Student: The target is a DUF1436 domain-containing protein from Asaia.

Target sequence: MSIVERRYWANIKMNEKFINVKTHSGYRIFQYDYSGENIYLSPEVNNIDFGLAILSALGASRFVLPAPRNDVVVHPDVEYDAPLHNYILTEERYKKWVTETMEKFGYKTKKAMFKNMKNCDVVKSAKDIKIRPWFHDKLESWSLDGISEEDNVVIPVDSSAEEIGVAARLALSRCI

Starting binder sequence: SSKLLKRIEAEWIRDLVMYIEDVLKHSGDKKLYKEFMKAIKEIDDDSDDDEIDEKAKELIKKFYKKVAKLQRQGYEEDN

The predicted pose of the binder on its target:
Amino acid sequence: MSIVERRYWANIKMNEKFINVKTHSGYRIFQYDYSGENIYLSPEVNNIDFGLAILSALGASRFVLPAPRNDVVVHPDVEYDAPLHNYILTEERYKKWVTETMEKFGYKTKKAMFKNMKNCDVVKSAKDIKIRPWFHDKLESWSLDGISEEDNVVIPVDSSAEEIGVAARLALSRCI
Amino acid sequence: SSKLLKRIEAEWIRDLVMYIEDVLKHSGDKKLYKEFMKAIKEIDDDSDDDEIDEKAKELIKKFYKKVAKLQRQGYEEDN
């Protein structure tokens, strides 16, 4: 009988033409939340504006299960949203994001957009904000293979927007 | 990390596989969880790399229905 601790999530993707900051939501496993933020920034964005986008995405992060249950103890902040993890809708959301982002930035192929794309996740807890770099192990996906706990950038939970932007830049520099 | 997850090309597919595994692991339905993990292993053992994403999508489709049924049953018992 342990209650899962409250967390807030965001995702950062970056290539040569954009930084994309999205809200992620879930409970133990998190993914893009269609009801949250989806923010595009210049790769040259200043640290304050970068940090503000990350804070906005984190602020929209939901603690989500697909349906109520009273046979287990869940965190009191839990919301219910069956569509969030629906596989048909998830595929549609992904394809829409790819199509819209390619069009917005003038990419002719997925390969061109994904080729050197960096990926970080952001986890906010009661203690800290942790920004985790990832390994680009497939064209359209990333893993933590070769990434250690020491690669994570950990900052105080009450860090300023500028400090968050600096930390995100550092985490991006550690992507492999 | 799971061998199958590293072979999946698309991030959204990896996310859903991880989600279904997590739900089944914490469902109390040990039989269904074992079925899922067995299906994962069979895809990993028996599939060429260019088949992985389609096989993983089929796995997701099959087990999503079972997860949805399990969640509805738990909901009805609670309310």

Tutor: All structures and outcomes here are model predictions, untested by experiment.

Student: The first round is D22V. In the binder's second helix, D22 lies against target R28 and I29 and forms a salt bridge with R28. Is predicted binding up, down or flat?

Tutor: Down, so the starting design remains the running best. V22 makes no lasting contact, and the binder shifts position. Valine cannot pair with arginine's positive charge, which probably explains the drop.

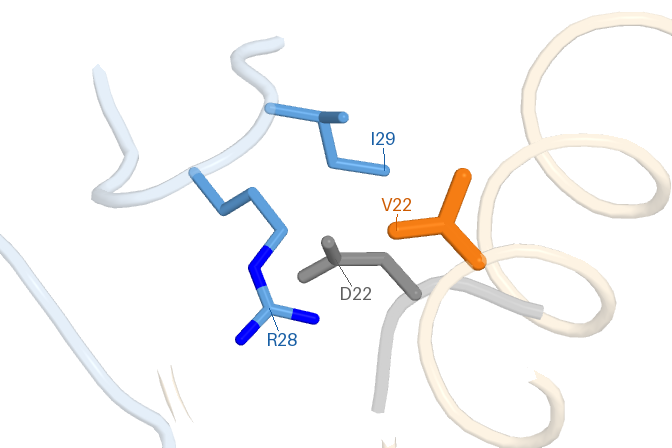
D22V beside target R28 and I29, with the old side chain gray, the new one orange and target residues blue, as in all the close-ups. Only one of the repeated predictions is pictured each time, with dashes for its possible hydrogen bonds; the description keeps to bonds found in a majority of the models.

Student: Binder H26 hydrogen-bonds to target R28, while D78, in the binder's tail, touches target R69 and N70. Is H26R+D78S bad news?

Tutor: Yes, predicted binding is far weaker. R26 brings a positive charge next to R28, S78 touches only N70, and binder D22 loses its packing against R28. Repulsion is plausible, though the swaps are not separated.

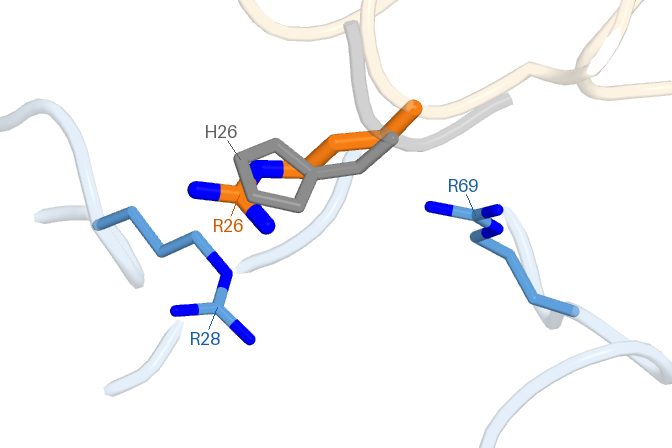
H26R near target R28 and R69.

Student: What consequence does D78Y have, replacing that same aspartate and its hydrogen bond to the target's N70 backbone?

Tutor: Essentially none is predicted, and it is not kept. Y78 finds no stable partner, so these tail contacts look dispensable. That casts more suspicion on H26R in the previous round.

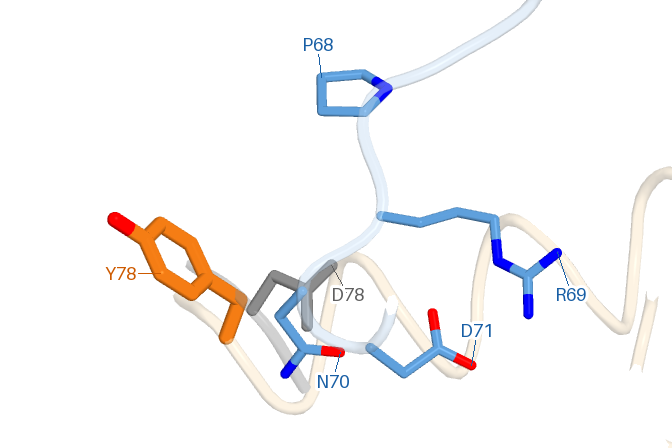
D78Y near target P68, R69, N70 and D71.

Student: Q71, in the binder's fourth helix, rests on target P66. How does Q71E compare with the running best?

Tutor: It is predicted to bind worse. E71 still touches P66, but binder R14 loses its salt bridge to target D137 and a hydrogen bond to S141. A charge may suit the nonpolar proline ring poorly, though that does not explain the distant losses.

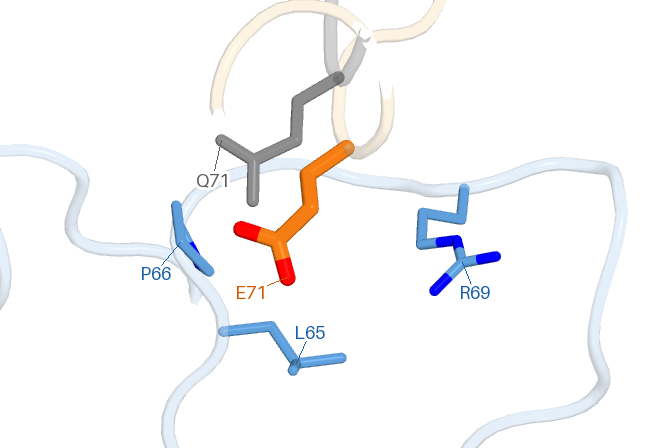
Q71E beside target L65, P66 and R69.

Student: Binder D15, in the second helix, touches target Q31. After D15Y, how well does the binder bind?

Tutor: Probably better than before, and this becomes the running best. Y15 spreads across target I29, F30 and Q31 and hydrogen-bonds to H85. A larger, uncharged side chain likely suits this partly hydrophobic patch better than aspartate.

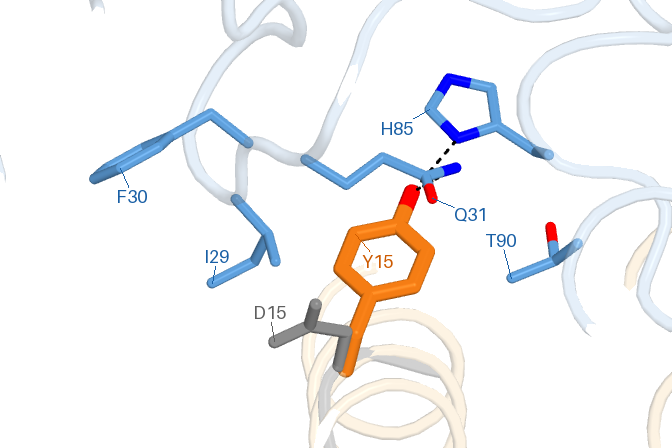
D15Y among target I29, F30, Q31, H85 and T90.

Student: Rate I8L+Y15I. Binder I8, in a loop, only grazes target K138 and S141, and Y15 has the contacts you just described.

Tutor: Neutral, most likely, so neither is kept. L8 stays peripheral, and I15 touches only Q31. Tyrosine's extra contacts may be unnecessary, unless one swap offsets the other.

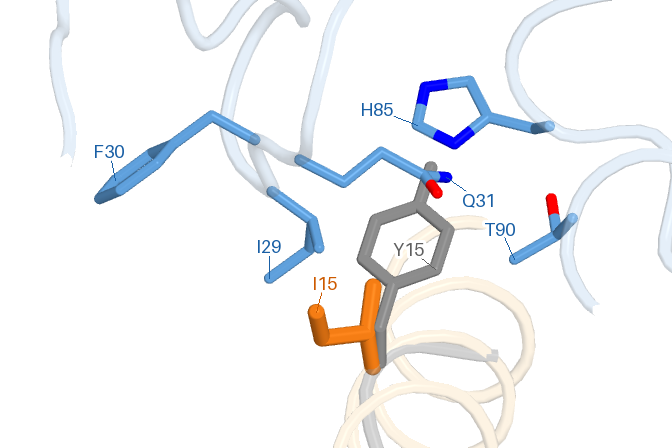
Y15I among target I29, F30, Q31, H85 and T90.

Student: Back at binder Q71, against target P66: does Q71Y send predicted binding up, down or flat?

Tutor: Up, and it joins D15Y in the running best. Y71 lies along target P66, A67 and R69, while binder Y64 gains packing and a backbone hydrogen bond at target H85. Aromatic rings sit well against proline and arginine, and tyrosine probably covers this loop better than glutamine or glutamate.

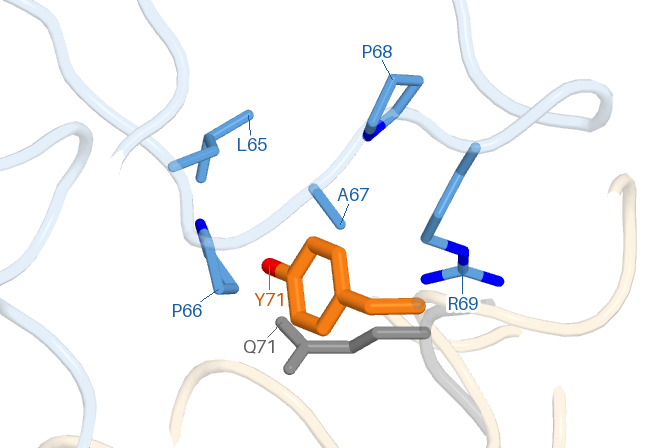
Q71Y along target L65, P66, A67, P68 and R69.

Student: Binder Y15 now covers target I29, F30 and Q31, with a hydrogen bond to Q31. Is Y15I alone bad news?

Tutor: Neither good nor bad in the prediction, so tyrosine stays. I15 touches just Q31, while binder M18 picks up I29. The gain over aspartate may therefore come from hydrophobic bulk or removal of the charge, with no need for a ring or hydroxyl.

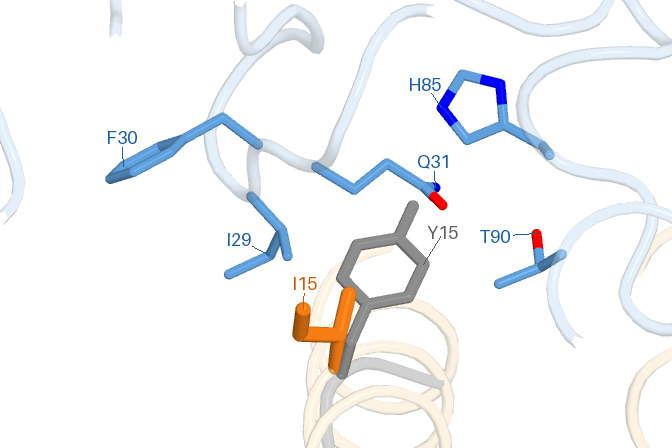
Y15I near target I29, F30, Q31, H85 and T90.

Student: E9, in a binder loop, currently just brushes target K138 through S141. What does E9Q do to binding?

Tutor: Predicted binding is about unchanged, and E9 stays. Q9 rests against K138. With both that lysine and the acidic E140 nearby, a negative charge here may bring little net benefit.

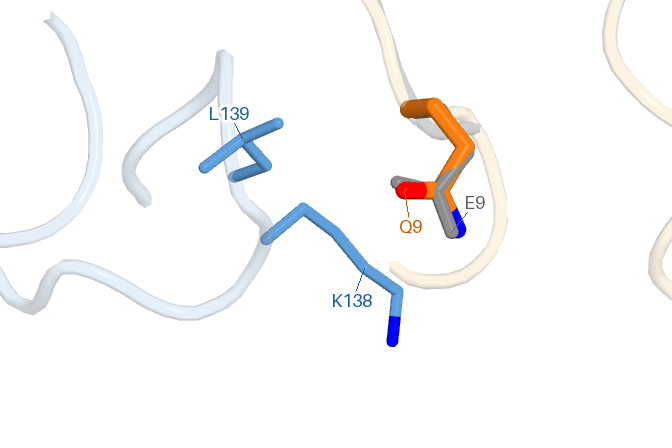
E9Q beside target K138 and L139.

Student: L70, in the binder's fourth helix, hardly reaches target R69. How does L70P compare with the running best?

Tutor: It is predicted to bind far worse. The binder repositions, placing P70 against target Y94 and E140, and binder Y15 loses F30 and Q31. Proline lacks the backbone hydrogen that a helix needs, so it probably distorts the scaffold.

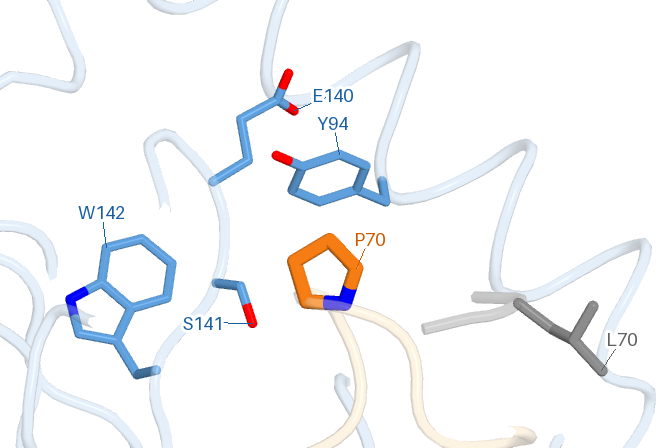
L70P with target Y94, E140, S141 and W142, the old binder laid onto the new pose.

Student: K6, in the binder's first helix, forms a salt bridge with target D145, and Y15 covers target I29 through Q31. How well does K6L+Y15P bind?

Tutor: Probably far less well. L6 loses the salt bridge, P15 retains only Q31, and binder R14 no longer pairs with target D137. The missing charge, a proline in the second helix, or both could be responsible.

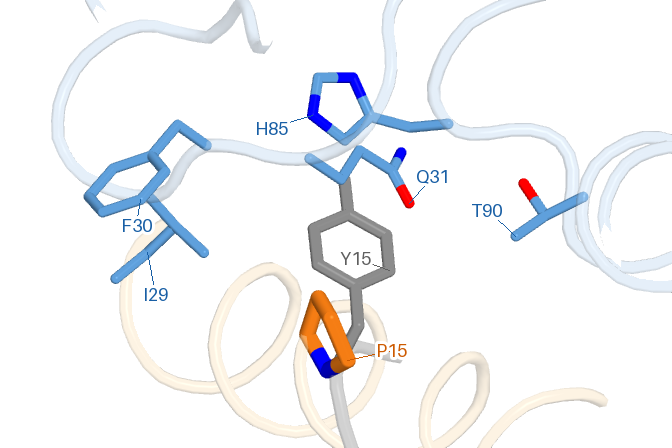
Y15P among target I29, F30, Q31, H85 and T90.

Student: Y75, in the binder's tail, sits on target P68. How do you rate Y75L?

Tutor: Neutral, most likely, and it is not kept. L75 sits on P68 too, suggesting that either side chain supplies enough nonpolar surface.

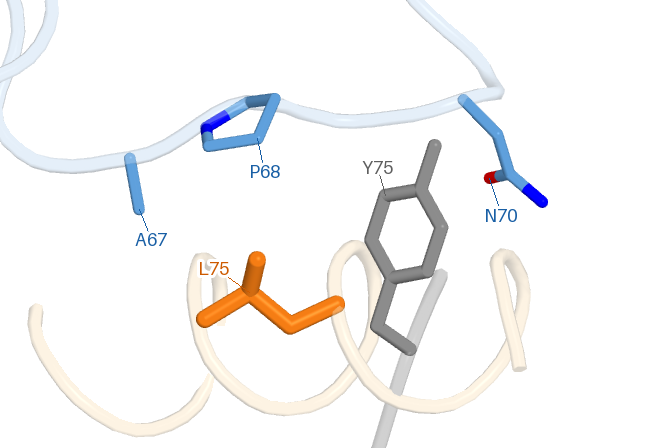
Y75L beside target A67, P68 and N70.

Student: Binder K6 pairs with target D145, and W12, in the second helix, lies against target E91 and Y94. With K6H+W12I, is predicted binding up, down or flat?

Tutor: Far down. No reliable bound arrangement emerges, so there are no new contacts to interpret. Histidine is mostly uncharged and isoleucine is much smaller than tryptophan, so either swap could remove an anchor.

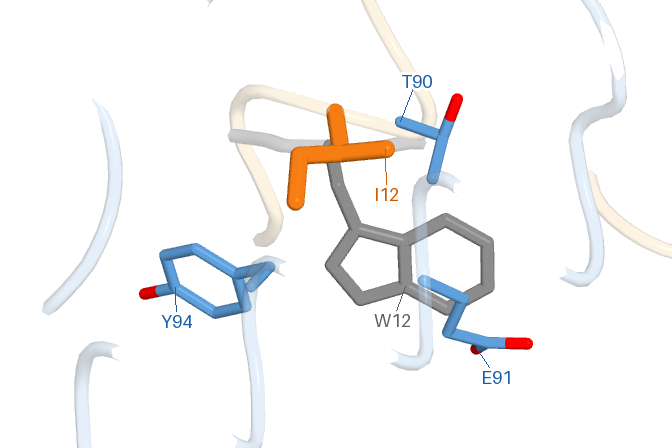
W12I with target T90, E91 and Y94.

Student: Binder A10, in a loop, skims target E140 and S141, while L16, in the second helix, contacts target Y87 and T90. Is A10L+L16M bad news?

Tutor: No, the prediction is good news, and both enter the running best. L10 packs against E140, and M16 keeps Y87 and T90. Target H85 gains a hydrogen bond from binder Y15 and loses the one from Y64. Leucine's longer reach or methionine's flexibility could improve the fit, but neither can be credited alone.

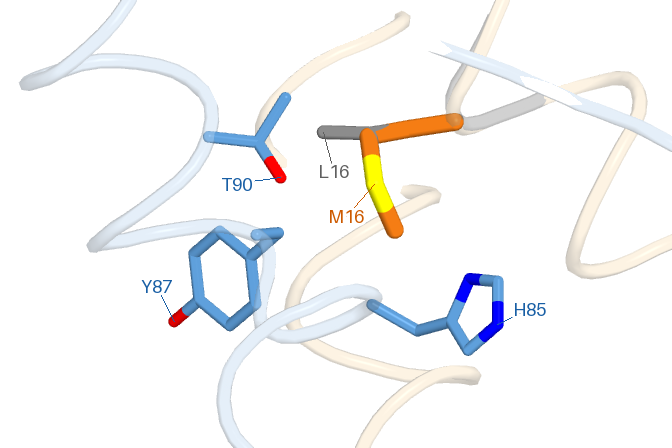
L16M beside target H85, Y87 and T90.

Student: Binder Y15 covers target I29 through Q31 and hydrogen-bonds to Q31 and H85. Binder S27, in a loop, is only marginally in contact with target R69. What follows from Y15W+S27A?

Tutor: Predicted binding holds level, so neither is kept. W15 touches target H24, Q31, Y32 and T90, while A27 stays at the fringe. The site seems able to accommodate a bigger ring with different partners.

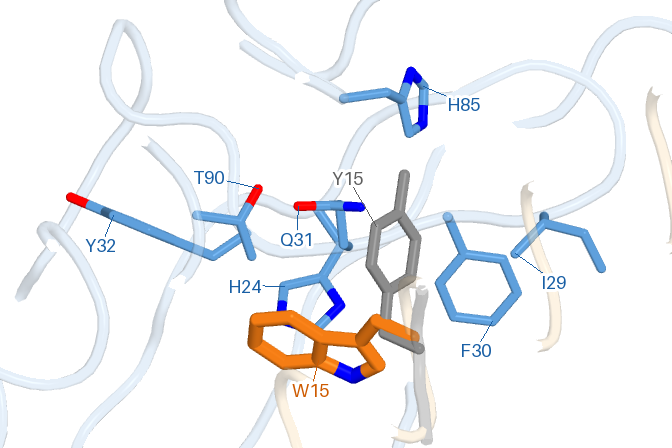
Y15W among target H24, I29, F30, Q31, Y32, H85 and T90.

Student: In the second helix, binder R14 forms a salt bridge with target D137 and hydrogen-bonds to S141 and the W142 backbone. Y15 is placed as before. How does R14K+Y15F compare with the running best?

Tutor: It is predicted to bind comparably, and neither is kept. K14 reproduces arginine's interactions, and F15 packs against target I29, F30, Q31 and H85 without tyrosine's hydrogen bonds. Preserving the positive charge and the hydrophobic bulk appears sufficient.

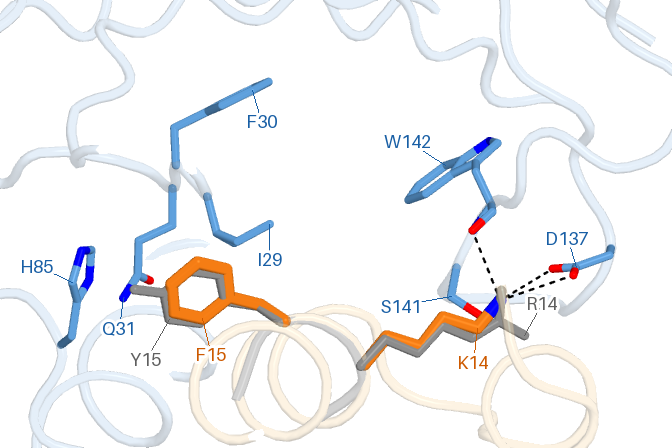
R14K+Y15F with target I29, F30, Q31, H85, D137, S141 and W142.

Student: Which design is best overall?

Tutor: The one carrying A10L+D15Y+L16M+Q71Y. It is predicted to bind far better than the start, with a confidently modelled interface.

Final binder sequence: SSKLLKRIELEWIRYMVMYIEDVLKHSGDKKLYKEFMKAIKEIDDDSDDDEIDEKAKELIKKFYKKVAKLYRQGYEEDN

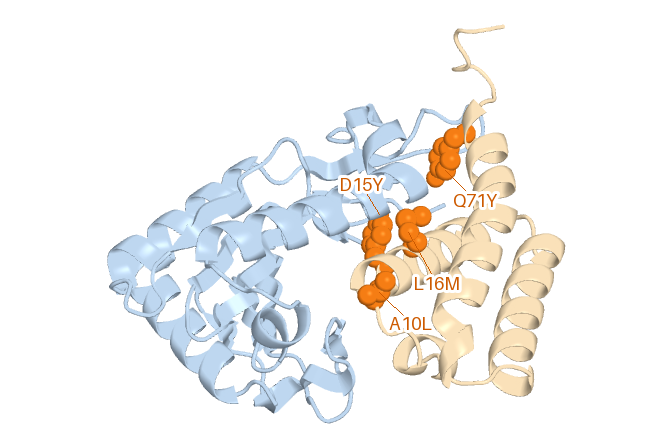
The final complex, with the target pale blue, the binder pale orange and side chains that differ from the start as orange spheres.

Student: What does this target want from a binder?

Tutor: The predictions favor a bulky, uncharged side chain at binder position 15, by target Q31, where tyrosine and isoleucine do about equally well, and tyrosine at 71, along target P66, A67 and R69. They also favor L10 and M16 as a pair. Binder W12 covers target T90, E91 and Y94, while M16, I60, K61 and Y64 gather around target Y87, although their individual contributions are untested.

Around that packing, the modelled interface uses complementary charges: binder D22 facing target R28, arginine or lysine at 14 facing D137, and K6 facing D145. Binder E11 also pairs with target K13 and makes a backbone hydrogen bond with E140. Only D22 has a single swap supporting its importance. Binder positions 9, 75 and 78 tolerate the swaps tried.

The predictions argue against valine at 22, glutamate at 71 and proline within the binder's helices, most clearly at 70. On the weaker evidence of paired swaps, they also discourage a positive charge beside target R28, removing the charge at binder position 6, and shrinking W12.